Minibinder mutants against a UspA domain-containing protein

The target was a UspA domain-containing protein from Rhodobacterales.

Target sequence: MYNHILVPVAPDHINDCSQSLDAASRLLAEGGTVSVLSVLEELPSYIGSYFPPDQVRKSVSEFEDKLSSAMDTPKMATHVVTGHPTNSILDWAEKHKVDCIIVASHQPGLSDYLIGSTAARVVRHAHCSVVVLRGK

Starting binder sequence: GPPPLSEAQRRNIAAQLKFLFKDAPPENVIKALLALARATRPPPPTPEAVARLEENLAEYTGQPDEVRRLVRGLSPEDRRDAAAIVERMMR

The predicted pose of the binder on its target:
Amino acid sequence: MYNHILVPVAPDHINDCSQSLDAASRLLAEGGTVSVLSVLEELPSYIGSYFPPDQVRKSVSEFEDKLSSAMDTPKMATHVVTGHPTNSILDWAEKHKVDCIIVASHQPGLSDYLIGSTAARVVRHAHCSVVVLRGK
Amino acid sequence: GPPPLSEAQRRNIAAQLKFLFKDAPPENVIKALLALARATRPPPPTPEAVARLEENLAEYTGQPDEVRRLVRGLSPEDRRDAAAIVERMMR
Repeated sequence: MYNHILVPVAPDHINDCSQSLDAASRLLAEGGTVSVLSVLEELPSYIGSYFPPDQVRKSVSEFEDKLSSAMDTPKMATHVVTGHPTNSILDWAEKHKVDCIIVASHQPGLSDYLIGSTAARVVRHAHCSVVVLRGK
Repeated sequence: GPPPLSEAQRRNIAAQLKFLFKDAPPENVIKALLALARATRPPPPTPEAVARLEENLAEYTGQPDEVRRLVRGLSPEDRRDAAAIVERMMR
């Protein structure tokens, strides 16, 4: 069993992560913690230049509220960071002493059994256990 | 030019745009969509996506009167470019 499980959630799948959360609940040690992390890519300058930095920060805050609301239980802590998805997941896990990362292998628009590049890179580079959920 | 966005990057950015466009000035929303279309050169939109552009942008921004004015002032090509991006934001 694990004491701190990280569940990365892509921004377009915040309402489609029940399988990962269920797996986290079943693998969690008594008194353990589940952290949900969504990583936002940095906006390219040709998009971001049309919006004041305060508006961009507000949009991130609103996304964080949406992510928190999408979780079934208030006991799951939600986090949002901006950066490269794989690097941000790995750095967050190391900094917060995560002992298990749960990743979904399925990517929309790919065959059912292909592993997405983020999941594959997390499996390759994580310094903790990684659980890969296959299928839907 | 810069390297093209991967499919994962496009999906991530598109999800952010939905939140960024809320309460944003519609003129800036349209400029951002056109800049993204220029940078990514998406496949042409369906005629249905073009027909729904005004409605979709009104929903995103909450400003239907300003959206109507701005969309009706777009060239046919710009309207198609914006629609191509908005179509890909729909899941």

All structures were predicted, and every binding outcome was computed from them rather than measured.

The first mutant, L17A with L20N, was predicted to bind far worse than the starting design, which served as the reference. In the binder's first helix, Leu20 had rested against target Phe51, Gln55, Val56 and Ser59, while Leu17 had grazed target Ile47. The mutant could not be placed reliably, so lost hydrophobic packing was only a plausible cause.

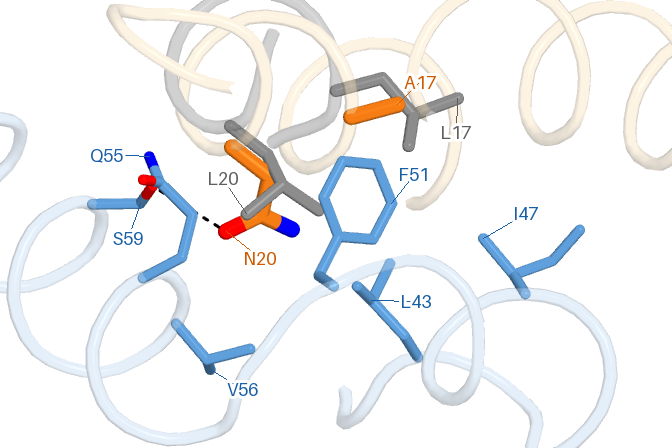
L20N and L17A near target Ile47, Phe51, Val56 and Ser59, with old side chains in gray, new ones in orange and target residues in blue. Dashes in these pictures mark polar contacts in a single prediction; the description keeps to bonds found in a majority of the models.

R11Y with L20W was computed to be unfavorable. Binder Tyr11 replaced the arginine's salt bridge to target Asp12 with a hydrogen bond, and Trp20 reached target Leu43 and Val60. However, binder Asn12 lost its contacts with target Pro11, Val39 and Leu40, suggesting that the rings fitted at a cost elsewhere along the helix.

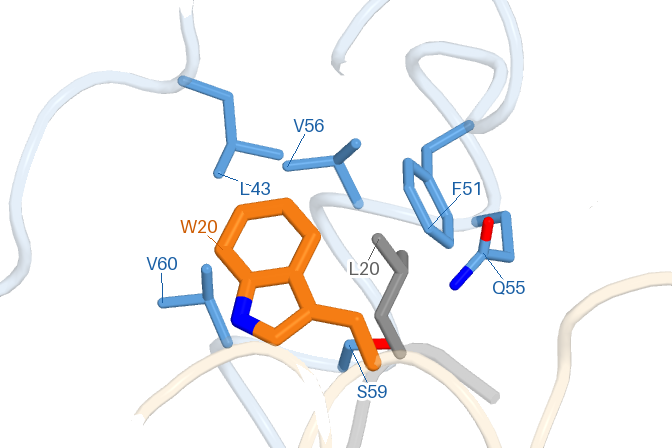
L20W among target Leu43, Phe51, Val56, Ser59 and Val60.

The calculation strongly disfavored Q9P with L36K. Binder Gln9 had lain against target Glu41, and Leu36, in the binder's second helix, against target Ile47. No dependable complex was obtained. Proline may have distorted the first helix, or lysine may have put a charge against a nonpolar surface.

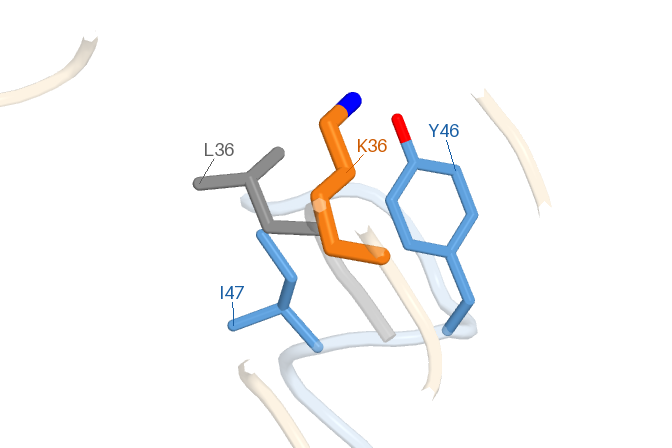
L36K, overlaid on the reference pose, beside target Tyr46 and Ile47.

N28V with A39S was predicted to be harmless but brought no gain, and the reference was kept. In the binder's second helix, Val28 gave up the asparagine's packing and backbone hydrogen bond with target Tyr50 and met target Phe51 instead, perhaps an even exchange. Binder Ser39 preserved the contact with target Tyr46.

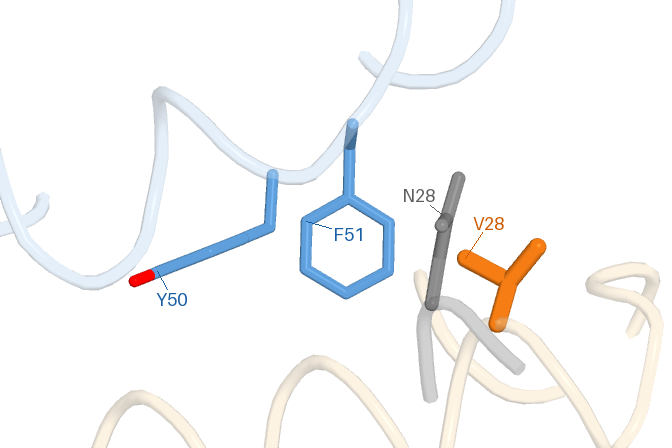
N28V beside target Tyr50 and Phe51.

L17M with L20F was predicted to impair binding severely. Binder Met17 found no stable partner, while Phe20 occupied much of the leucine's site and reached target Leu43. The binder shifted, losing its Arg11 salt bridge and the contacts of its Asn12 with target Pro11 and Val39. As with tryptophan, a ring at position 20 may have been too bulky.

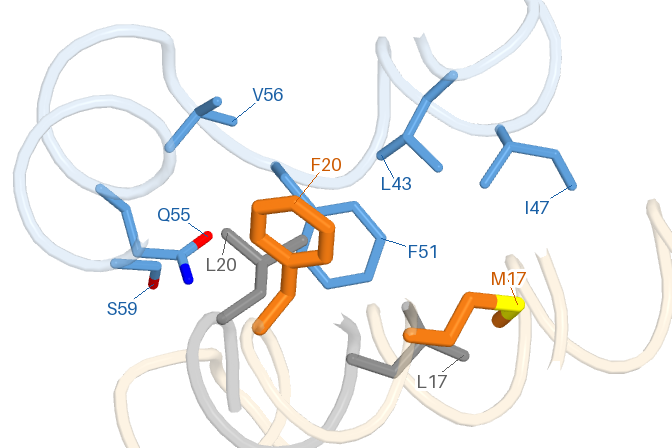
L20F and L17M with target Leu43, Ile47, Phe51 and Val56.

F21L with P25S left predicted binding essentially unchanged and was not retained. Neither original binder residue had engaged the target consistently. After the edits, Leu21 only brushed target Phe51, and Ser25, in a binder loop, still had no regular partner.

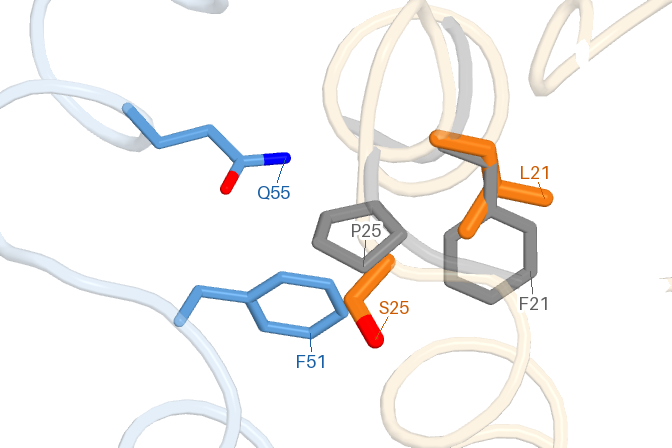
F21L and P25S with target Phe51 and Gln55.

The mutant carrying A24V and A35F was predicted to bind worse. Binder loop residue 24 moved from target Phe51 to Gln55, and Phe35 in the second helix failed to keep the alanine's contact with target Tyr46. Binder Asn28 also lost its hydrogen bond to the target Tyr50 backbone. The alanines may have allowed a closer approach to these aromatic residues.

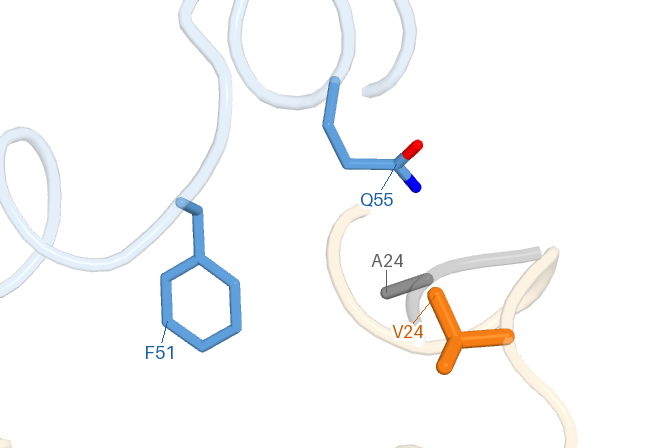
A24V near target Phe51 and Gln55.

F19H with K31R was computed to be neutral, so the reference stood. Binder His19 remained against target Phe63 and Lys66 but lacked the phenylalanine's contacts with target Ser59 and Glu62. Binder Arg31 lay along target Tyr50 as lysine had. Keeping a ring at one site and a long cationic chain at the other apparently sufficed.

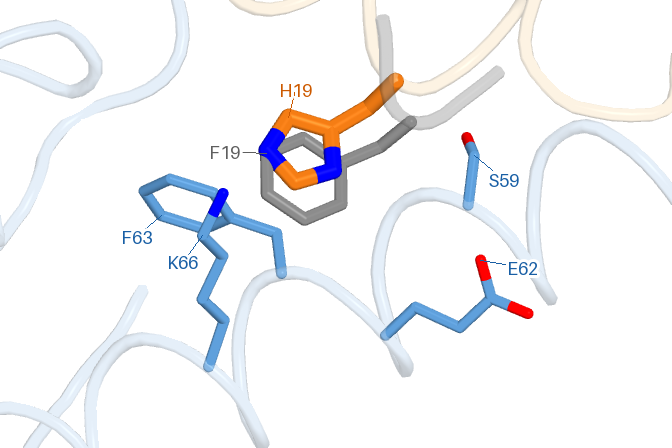
F19H with target Ser59, Glu62, Phe63 and Lys66.

L20K with N28E was predicted to be harmful. Binder Lys20 touched target Leu43 and Phe51 and hydrogen-bonded to Ser59, but no longer met Gln55 or Val56. Binder Glu28 only skimmed target Tyr50, without the former hydrogen bond. Either that loss or a charge in the largely nonpolar site around position 20 could have been responsible.

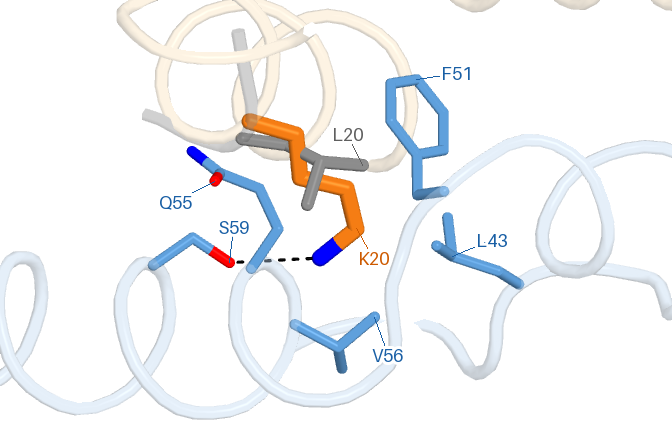
L20K among target Leu43, Phe51, Val56 and Ser59.

P4R with E59K was favored by the calculation and became the reference. Neither binder position, in the N-terminal loop and third helix respectively, held a stable target contact before or after, although binder Ile13 gained one with target Leu43. Added positive charge may have complemented the target's acidic residues, but direct contacts did not explain the result.

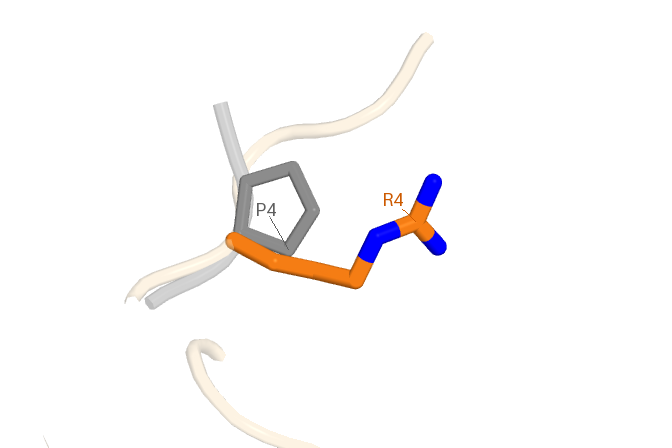
P4R in the binder, with no target residue near enough to be shown.

Against this reference, F19W with L20T was computed to be highly unfavorable. Binder Trp19 retained only target Phe63 and Lys66, and the packing of binder Thr20 shrank to target Phe51. The salt bridge from binder Arg11 to target Asp12 also disappeared. Because His19 had been tolerated with the same reduced contacts, the small, polar threonine was the likelier cause, although it was not tested alone.

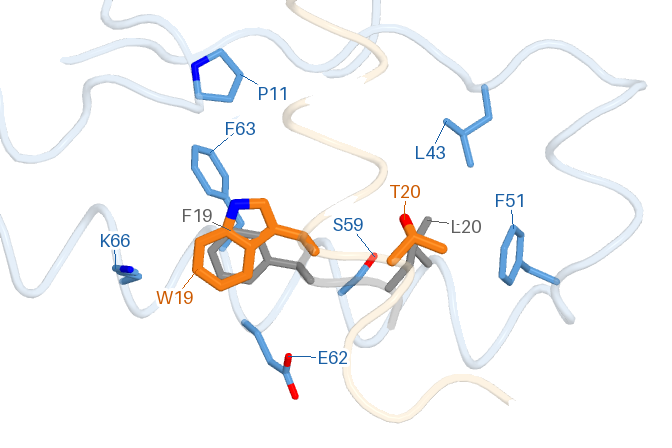
L20T and F19W with target Phe51, Ser59, Phe63 and Lys66.

L17S with K31Y was predicted to bind much worse. In the current reference, binder Leu17 packed against target Phe51, whereas Ser17 made no lasting contact, and binder Ile13 lost target Leu43. Binder Tyr31 stayed on target Tyr50, which pointed to lost hydrophobic bulk at position 17 as the probable explanation.

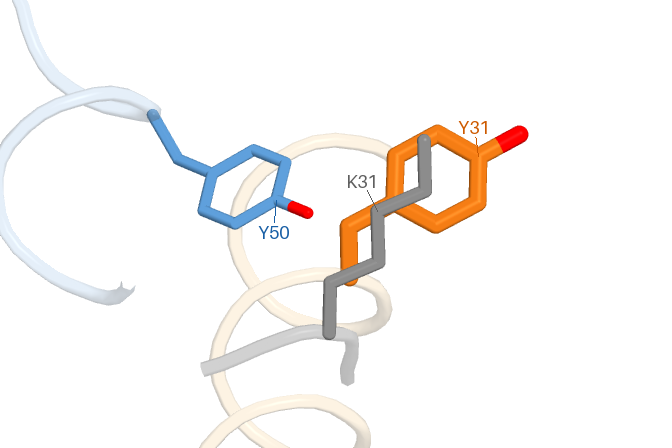
K31Y beside target Tyr50.

L17F with L20I was predicted to improve binding, and both edits were carried forward. Binder Phe17 engaged target Ile47 in place of Phe51. Binder Ile20 kept target Phe51 and Ser59 and a backbone hydrogen bond to Gln55, though it lost Val56. The pair may have fitted this nonpolar surface better, with a ring at position 17 and an aliphatic chain of unchanged size at position 20.

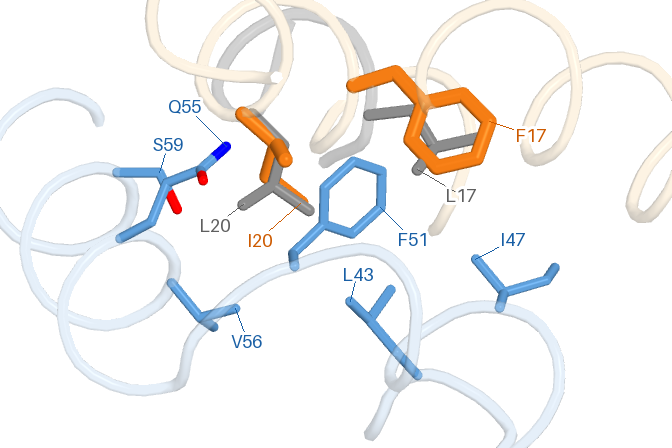
L20I and L17F with target Ile47, Phe51, Gln55 and Ser59.

Q9T with K31Y made no appreciable difference to the calculation and was not adopted. Binder Thr9 packed against and hydrogen-bonded to target Glu41, which Gln9 scarcely reached in this reference. Binder Tyr31 again lay on target Tyr50, and its tolerance here supported the inference that L17S had caused the earlier decline.

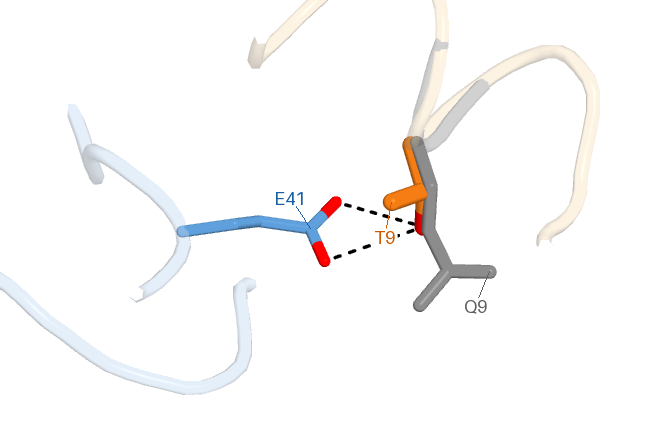
Q9T beside target Glu41.

R11H with T40S was computed to be favorable and gave the next reference. Binder Arg11 had touched target Pro108 and formed a salt bridge with target Asp12. His11 only grazed that aspartate, which paired instead with Arg88 of the binder's fifth helix. Binder residue 40 had no consistent target contact in either form, and the contributions of the two edits were not separated.

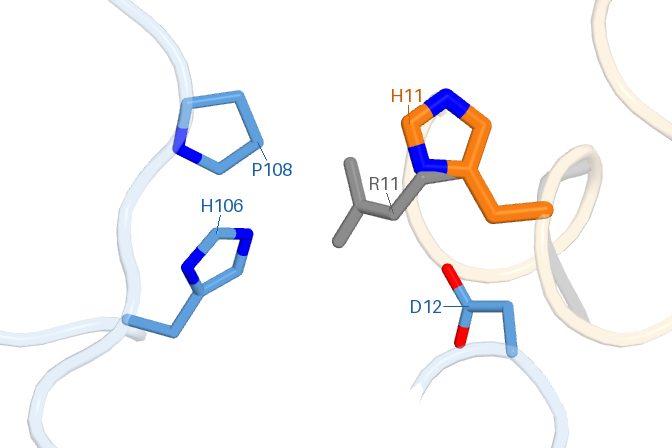
R11H near target Asp12, His106 and Pro108.

H11R with P25L was predicted to bind about as well as the reference and was not kept. Binder Arg11 regained its salt bridge to target Asp12 and hydrogen-bonded to target His13, while binder Leu25, like the proline, had no steady partner. This cast doubt on histidine alone as the source of the preceding gain.

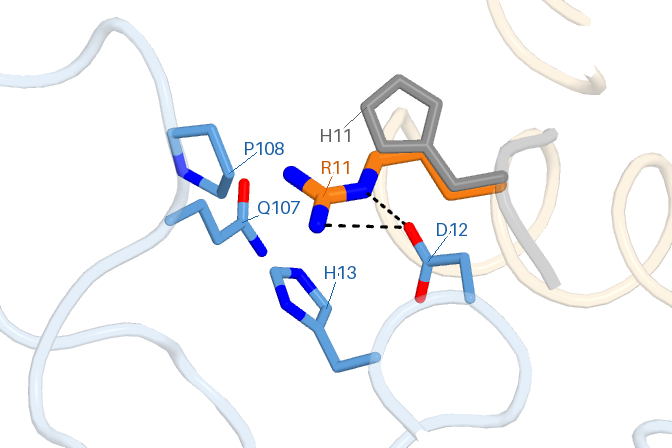
H11R near target Asp12, His13, Gln107 and Pro108.

The best design thus carried P4R, R11H, L17F, L20I, T40S and E59K. Its interface was modelled with confidence, and it was predicted to bind far better than the start.

Final binder sequence: GPPRLSEAQRHNIAAQFKFIFKDAPPENVIKALLALARASRPPPPTPEAVARLEENLAKYTGQPDEVRRLVRGLSPEDRRDAAAIVERMMR

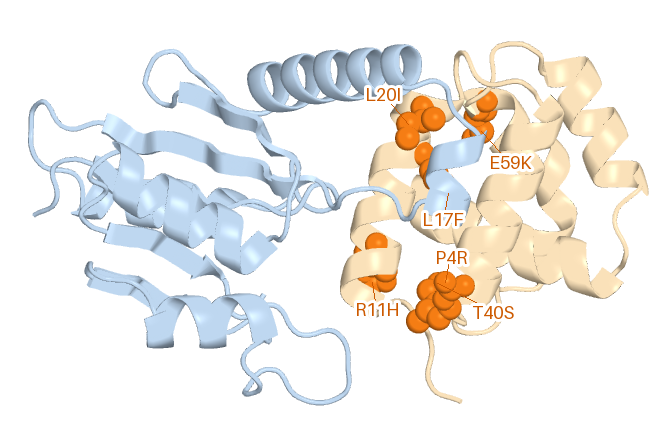
The final complex, with the target in pale blue, the binder in pale orange and side chains that differ from the start as orange spheres.

Overall, the predictions favored a hydrophobic face on the binder's first helix, set against target Leu43, Ile47, Phe51 and Phe63. It comprised Ile13, phenylalanine or leucine at position 17, a ring such as phenylalanine or histidine at 19, and isoleucine or leucine at 20. Beside it, the amides of binder Asn12 and Gln16 hydrogen-bonded to the target backbone around Val39 and Glu41, and a binder arginine at 11 or 88 paired with target Asp12. Binder Ala24, Ala32, Leu36 and Ala39 covered target Tyr46, Ile47 and Phe51, while position 31 accepted lysine, arginine or tyrosine against target Tyr50.

Although edits were always tested in pairs, the calculations consistently disfavored mutants with aromatic, polar or charged residues at binder position 20, or small ones at 17. They also argued against enlarging binder Ala24 and Ala35 together, and against combining proline at 9 with lysine at 36.